Biochemist: The target is a single-stranded DNA-binding protein from Crocinitomicaceae.

Target sequence: MRIQQMNHVNLIGQMSSEPTFVEAGGKKIARFSLSTKETYLDEEGNTKDTKNWHSITAWGRWVPILEQLGTKGQALAIEGRLKSRFYNTNGKRQSFTEIEINDLVIL

Starting minibinder: GSSGLSELQKKLLKLVIELYEAGKFPKDEADEAFNKFVKENLGDDDSEEAKIFRILLLANYIDYVEAAKTDPEFREWAKNQ

A model of the two together, with the target as the first chain:
């Protein structure tokens, strides 16, 4: 019996920067940071907040949507996957990790 | 959490925070710092693969610089990566 593998990310948060638009590998892409806020109880029962920032890459049909509607502070829901890019130089392997979106909802 | 960042991105965050704390966010100084960072970590390769990788890293750097300028919570988070 084989376990089905999965690479799936769901985030709801706010754009923490204006999106950047570039061409790479013959594709037009949008890149931005998305912040997410998580609330938890510590061991003493006190409410604590923590924030994380995520590097988001968007392709194709999302690019014109982000050009028109994307701005710092915009609330978004995304569905996507973790993706690492690799580059070898002088015997070193460098990597760059991002979340590539499959779906995007402007909130 | 921080497991969503590569070691190169963690180094990039460190650079951005150092520039902020040194008051070196004017564009010319930030550009020179990024170019040095690229040379130190990626070398002088002019291949198309290297150019694509640098463009993506530059976009991430721009995002981090903008966040560091305006968001104390981002700065604190970045220091802890």
């Amino acid at each position: 019996m084989r376990i089905q593998q999965m690479n799936h990310v769901n985030l709801i948060g706010q754009m923490s920067s204006e999106p950047t638009f570039v061409e790479a590998g013959g594709k037009k892409i949008a890149r931005f940071s998305l912040s997410t806020k998580e609330t938890y109880l510590d061991e003493e029962g006190n409410t604590k907040d923590t924030k994380n920032w995520h590097s988001i890459t968007a392709w194709g049909r999302w690019v014109p949507i982000l050009e028109q509607l994307g701005t710092k502070g915009q609330a978004l829901a995304i569905e996507g996957r973790l993706k690492s890019r690799f580059y070898n130089t002088n015997g070193k392997r460098q990597s760059f990790t991002e979340i590539e979106i499959n779906d995007l909802v402007i909130l | 959490g921080s497991s969503g960042l590569s070691e190169l991105q963690k180094k990039l965050l460190k650079l951005v925070i150092e520039l902020y704390e040194a008051g070196k966010f004017p564009k010319d100084e930030a550009d020179e710092a990024f170019n040095k960072f690229v040379k130190e970590n990626l070398g002088d390769d002019d291949s198309e693969e290297a150019k694509i990788f640098r463009i993506l890293l530059l976009a991430n750097y721009i995002d981090y610089v903008e966040a560091a300028k305006t968001d104390p919570e981002f700065r604190e988070w970045a220091k802890n990566q």

Structural biologist: Every structure and effect on binding here is a presumably reasonable computed guess, and none is a measurement.

Biochemist: The first round makes the swap G4Y in the binder. What happens?

Structural biologist: Predicted affinity is essentially unchanged. The loop glycine only grazes the target's T97, whereas tyrosine rests against L82 and T97, hydrogen-bonds to H54 and makes a backbone hydrogen bond to T97. Elsewhere the binder's N60 and W77 gain hydrogen bonds, while its L42 leaves the target's Y87. The additions bring no net benefit, so the starting design remains the current lead.

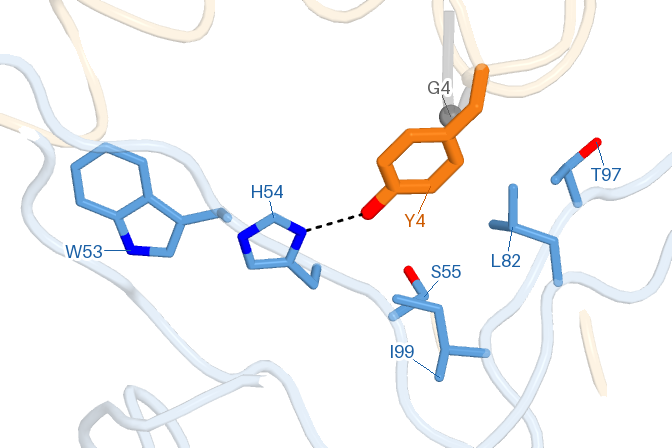
G4Y beside the target's H54, L82 and T97, with the old side chain in gray, the new one in orange and target residues in blue. Dashes in these pictures mark polar contacts in a single prediction; the discussion ignores those that don't recur across predictions.

Biochemist: What about S6V + A50F + F53Y + W77V?

Structural biologist: That combination is computed to be highly unfavorable and is dropped. In the current lead, S6 hydrogen-bonds to the backbone of the target's S95, A50 and F53 lie against its Y87, and W77 covers its N52 and W53. The variant cannot be placed reliably on the target, so I can neither describe new contacts nor blame a single swap.

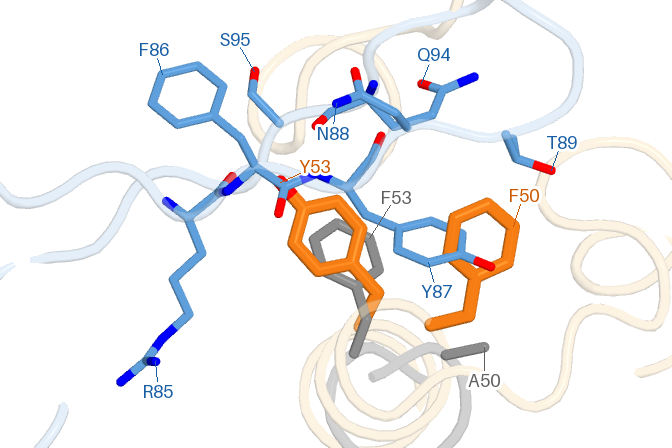
F53Y and A50F, with the variant superimposed on the earlier design's pose, near the target's R85, Y87 and Q94.

Biochemist: How does E66D, in helix 3, fare?

Structural biologist: It is predicted to bind more tightly and becomes the current lead. Glutamate has no lasting contact with the target. Aspartate touches the target's S17 and K72, hydrogen-bonds to the E18 backbone, and makes both a salt bridge and a backbone hydrogen bond with K72. The charge is the same, so the shorter side chain probably holds it in a better position for these loops. The binder's I52 also picks up the target's G25.

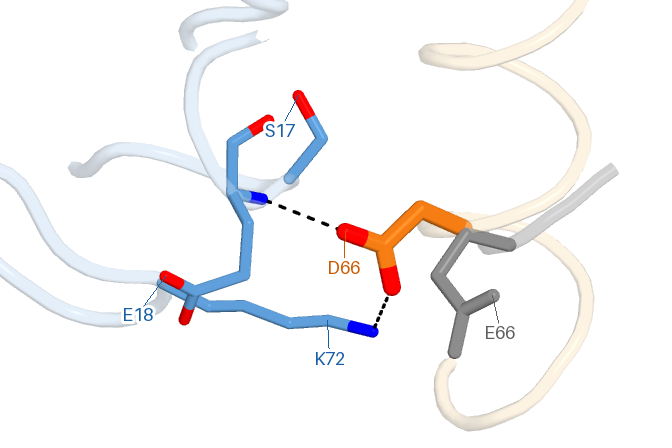
E66D with the target's S17, E18 and K72.

Biochemist: And A67I, right next door?

Structural biologist: Predicted affinity rises, and this swap joins E66D in the current lead. Alanine hardly reaches the target's S16 and K72, while isoleucine settles against S16, S17 and W53. Its branched hydrocarbon plausibly fills spare room beside the tryptophan, although the binder's D66 gives up its packing against K72.

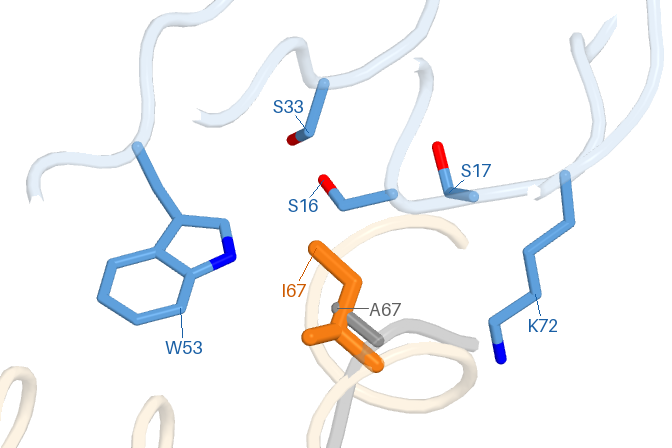
A67I among the target's S16, S17 and W53.

Biochemist: What does S6T do in the binder's N-terminal loop?

Structural biologist: It is about level by the score, so serine stays. Both residues sit against the target's S95 and hydrogen-bond to its backbone. Threonine keeps a hydroxyl and adds a methyl group, and it also touches F96, with no evident reward.

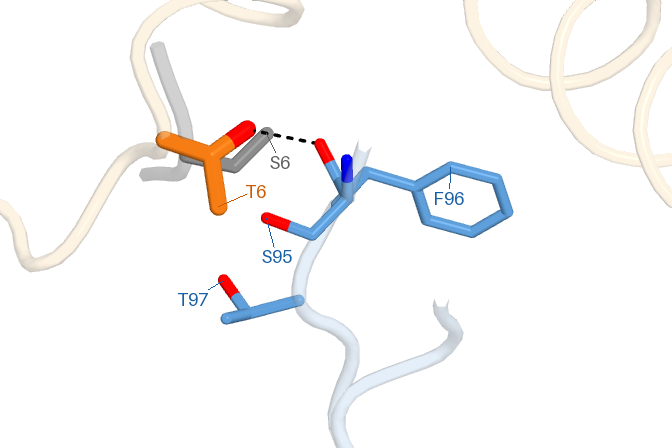
S6T alongside the target's S95, F96 and T97.

Biochemist: Next comes F53L, in helix 3.

Structural biologist: Predicted affinity holds steady, and the current lead keeps phenylalanine. That ring lies across the target's R85, F86, Y87, Q94, S95 and F96, whereas leucine reaches only Y87 and F96. The surroundings rearrange: the binder's L42 loses its contacts, but D45, E49 and A50 find new ones along the target's N88 to N90. Those may compensate for the smaller hydrophobic side chain.

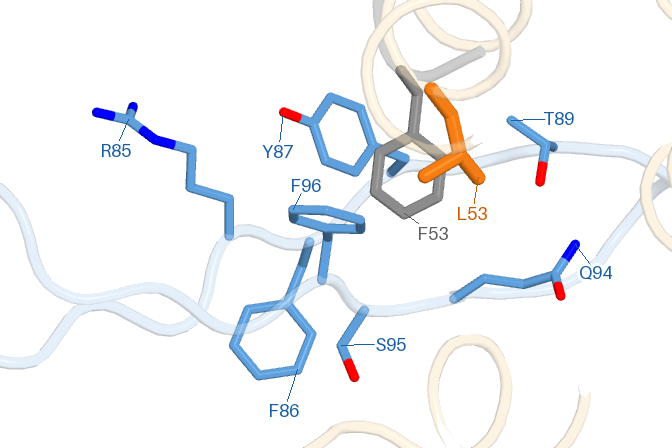
F53L facing the target's R85, F86, Y87, Q94, S95 and F96.

Biochemist: How about L8Y, in helix 1?

Structural biologist: The variant is predicted to bind more weakly and is set aside. Tyrosine leans on the target's Q94 just as leucine does, but the binder's L42 loses its backbone hydrogen bond to T89, and F53 comes away from R85 and F86. Perhaps the bulkier ring disturbs the fit of neighboring helices.

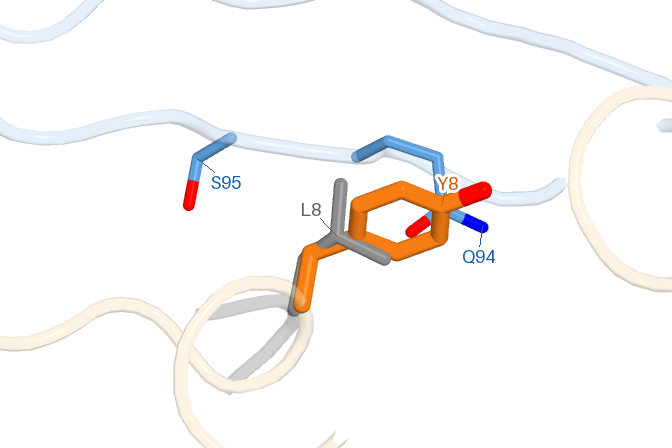
L8Y next to the target's Q94 and S95.

Biochemist: What comes of D71G, in the loop after helix 3?

Structural biologist: Predicted affinity falls sharply, so aspartate is retained. It only brushes the target's W53, and glycine makes no stable contact, yet the whole binder shifts position. Its D66 loses the salt bridge and backbone hydrogen bond with the target's K72, and its I67 leaves W53. I infer that the loop supports these contacts and that glycine makes it too flexible.

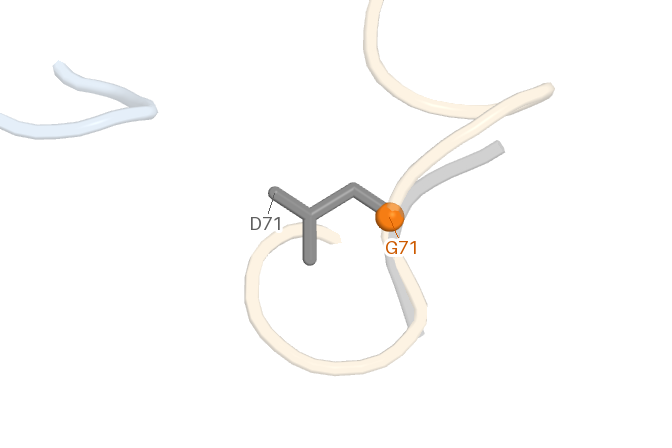
D71G, with the old binder superimposed on the new pose and no target residue near enough to be drawn.

Biochemist: Back at position 6, what does S6N give?

Structural biologist: It is inferior by the score and is not kept. Asparagine preserves the hydrogen bond to the target's S95 backbone, adds one to S95 itself, and packs against F96 instead of S95. The contacts don't clearly explain the decline. Since threonine is tolerated, a compact hydroxyl side chain may simply fit better than an amide.

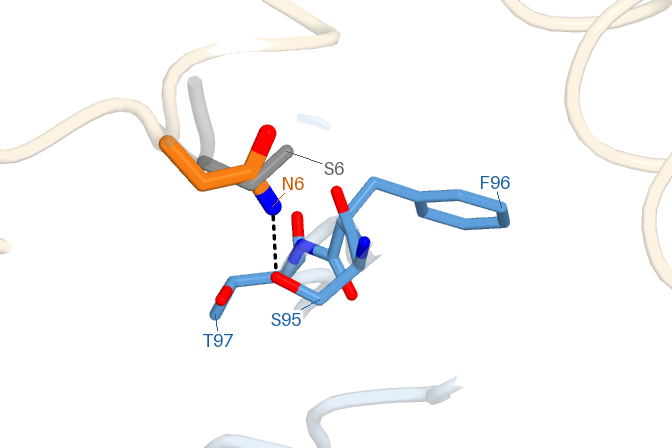
S6N with the target's S95, F96 and T97.

Biochemist: And E49F, in helix 3?

Structural biologist: That swap is computed to be unfavorable, so glutamate stays. Old and new side chains both lie against the target's Y87. The ring finds no additional partner, and the contacts give no clear reason for the drop.

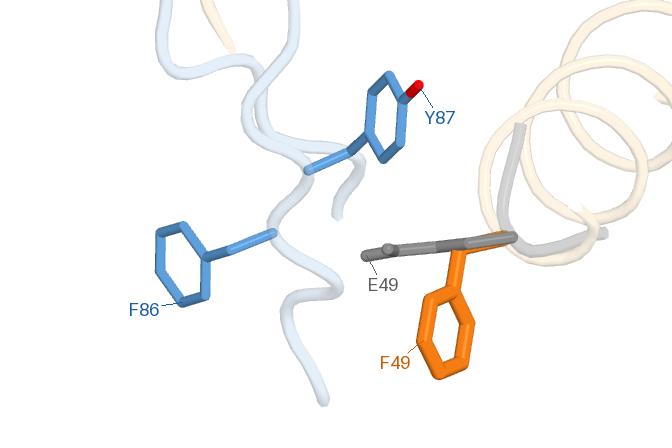
E49F near the target's F86 and Y87.

Biochemist: What about F53Y on its own?

Structural biologist: Predicted affinity falls, and the current lead stands. Tyrosine still touches the target's R85, Y87, S95 and F96 and hydrogen-bonds to the backbone of S95 and F96, but it loses F86 and Q94. Given that leucine is tolerated, this site seems to prefer a nonpolar side chain. Burying a hydroxyl may cost more than its hydrogen bonds repay.

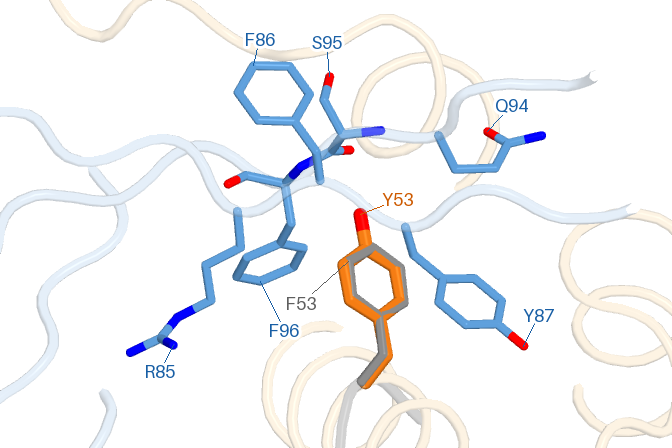
F53Y against the target's R85, F86, Y87, Q94, S95 and F96.

Biochemist: This round combines V38A + A59S + N60E + D63I. How does it do?

Structural biologist: It is superior by the score, and the whole set enters the current lead. Position 38, in helix 2, has no persistent target contact either way. The others lie in helix 3. A59 rests on the target's T20 and R31, whereas serine hydrogen-bonds to R31. Glutamate at 60 keeps asparagine's contact with F96 and adds a salt bridge to R31 and a hydrogen bond to S55. Isoleucine at 63 gives up aspartate's hydrogen bond to S17 but spreads across S17, R31, F32 and S33.

Elsewhere the binder's E73 gains the target's W53, while D45 stops packing against Y87 and T70 loses its hydrogen bond to K72. Polar partners for the arginine's charged tip and a hydrocarbon beside it make chemical sense, but no swap can be credited individually.

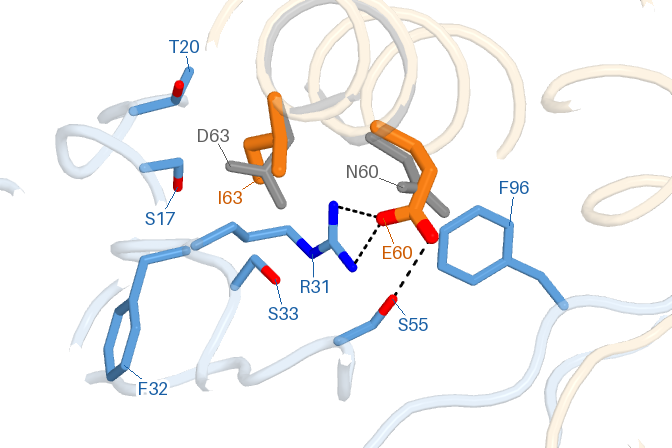
D63I and N60E with the target's S17, R31, F32, S33, S55 and F96.

Biochemist: Moving to helix 4, what is the effect of F74V?

Structural biologist: This version is predicted to bind more weakly and is discarded. Valine still touches the target's W53, but presumably covers it less well than an aromatic ring. The binder's D66 loses its backbone hydrogen bond to K72, and I67 trades S17 for S33. New links from the binder's T70 to K72 and D71 to K51 apparently cannot make up the difference.

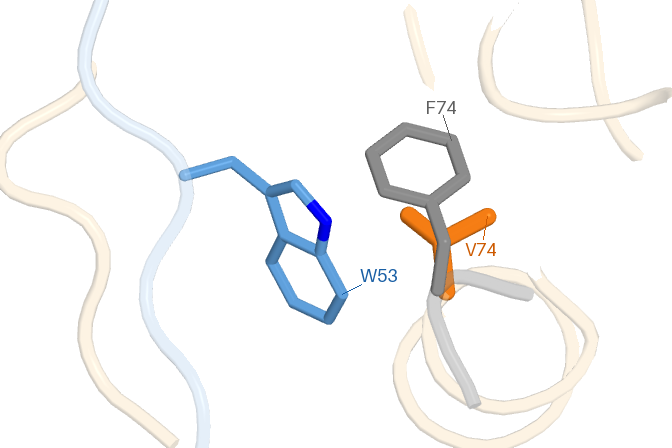
F74V beside the target's W53.

Biochemist: And D45G, in the loop before helix 3?

Structural biologist: It is computed to be neutral, and the current lead is unchanged. Aspartate hydrogen-bonds to the target's Y87, which glycine scarcely touches. That bond seems dispensable, perhaps because water can satisfy the same groups.

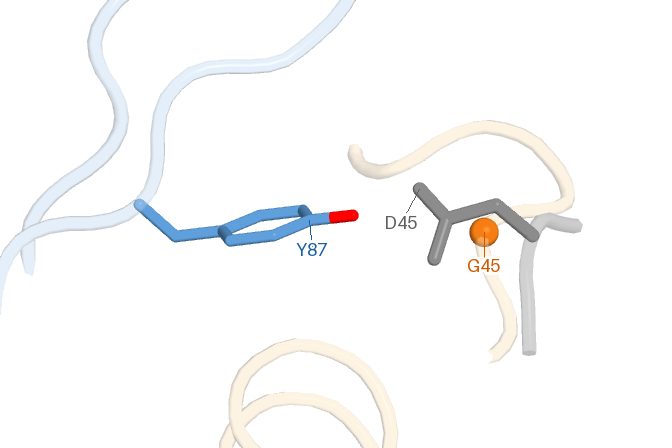
D45G near the target's Y87.

Biochemist: How does N41R + A50Q + E60I + E73D turn out?

Structural biologist: Predicted affinity falls, and none of these is carried forward. In helix 2, N41 makes a backbone hydrogen bond to the target's Q94; arginine loses it and brings a positive charge near K92. Glutamine at 50 contacts Y87 much as alanine does. Isoleucine at 60 touches R31 and F96 but cannot form glutamate's salt bridge to R31 or hydrogen bond to S55. In helix 4, E73 pairs with K51 and rests on W53, while the shorter aspartate hardly reaches either. Smaller gains and losses occur elsewhere. Repulsion and broken salt bridges are plausible causes, though their shares can't be separated.

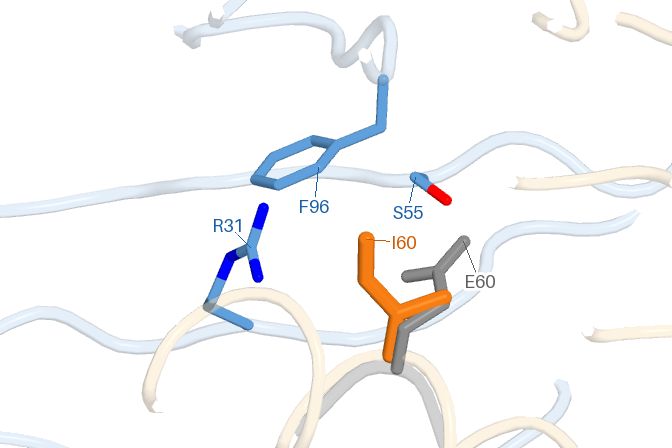
E60I with the target's R31, S55 and F96.

Biochemist: What does S6T do in the current lead as it now stands?

Structural biologist: Again, predicted affinity barely moves, and serine stays. Threonine keeps serine's contacts with the target's S95 and adds F96, while the binder's Q9 no longer packs against T97.

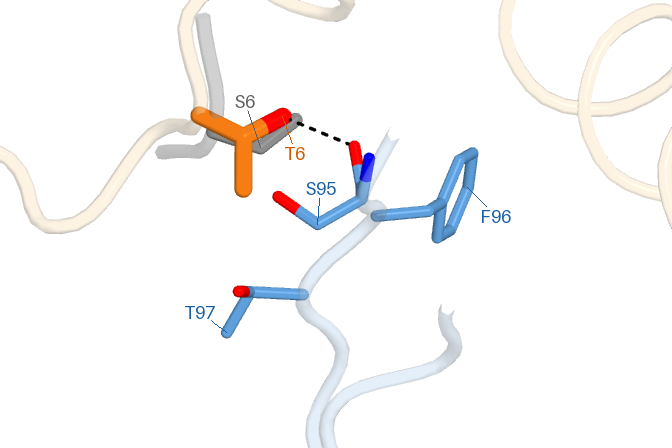
S6T beside the target's S95, F96 and T97.

Biochemist: And G4N?

Structural biologist: It is comparable by the score and is not adopted. Where glycine skims the target's T97, asparagine makes a backbone hydrogen bond to it and touches L82, while the binder's L56 loses F96. As with tyrosine, extra contacts from this loop position bring no predicted gain.

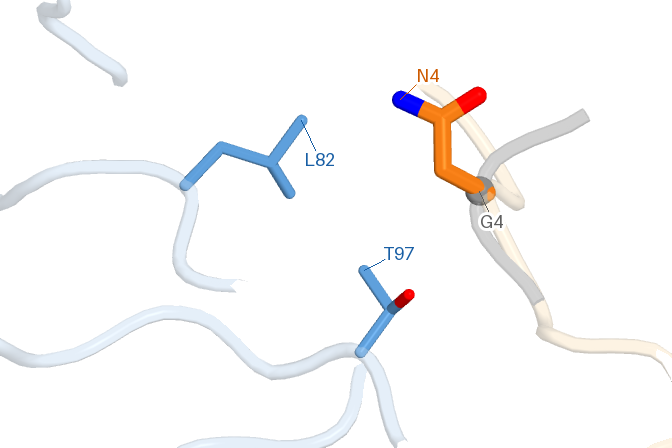
G4N near the target's L82 and T97.

Biochemist: Which design is best overall?

Structural biologist: The one carrying V38A + A59S + N60E + D63I + E66D + A67I. It is predicted to bind far more tightly than the start, and its interface is modelled with confidence.

Final sequence: GSSGLSELQKKLLKLVIELYEAGKFPKDEADEAFNKFAKENLGDDDSEEAKIFRILLLSEYIIYVDIAKTDPEFREWAKNQ

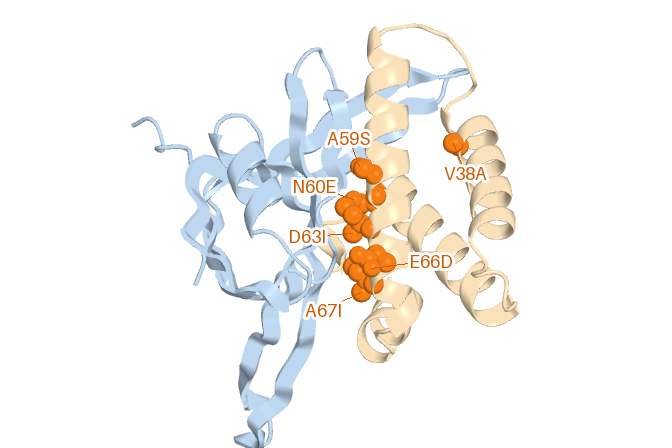
The whole final complex, with the target in pale blue, the binder in pale orange and side chains that differ from the start as orange spheres.

Biochemist: So what does this target want from a binder?

Structural biologist: The predictions favor a helix 3 that matches both the nonpolar and the charged patches on the target's strands and adjoining loops. Binder position 53 suits phenylalanine or leucine against the target's Y87 and F96. A short acid at 66 pairs with the target's K72, and isoleucine at 67 and phenylalanine at 74 cover its W53, with the binder's W77 alongside. Serine at 59, glutamate at 60 and isoleucine at 63 are favored as a group around the target's R31, in a design that also has alanine at 38. Glutamate at 73 reaches the target's K51, though its contribution is never isolated. Near the binder's N-terminus, serine or threonine at 6 and glutamine at 9 hydrogen-bond to the backbone of the target's S95 and T97. Binder positions 4 and 45 look forgiving.

The predictions argue against tyrosine at binder positions 8 or 53, phenylalanine at 49, asparagine at 6, valine at 74 and, less certainly, a positive charge near the target's K92. They strongly disfavor glycine at binder position 71, where a residue that hardly meets the target appears to keep its neighbors in place.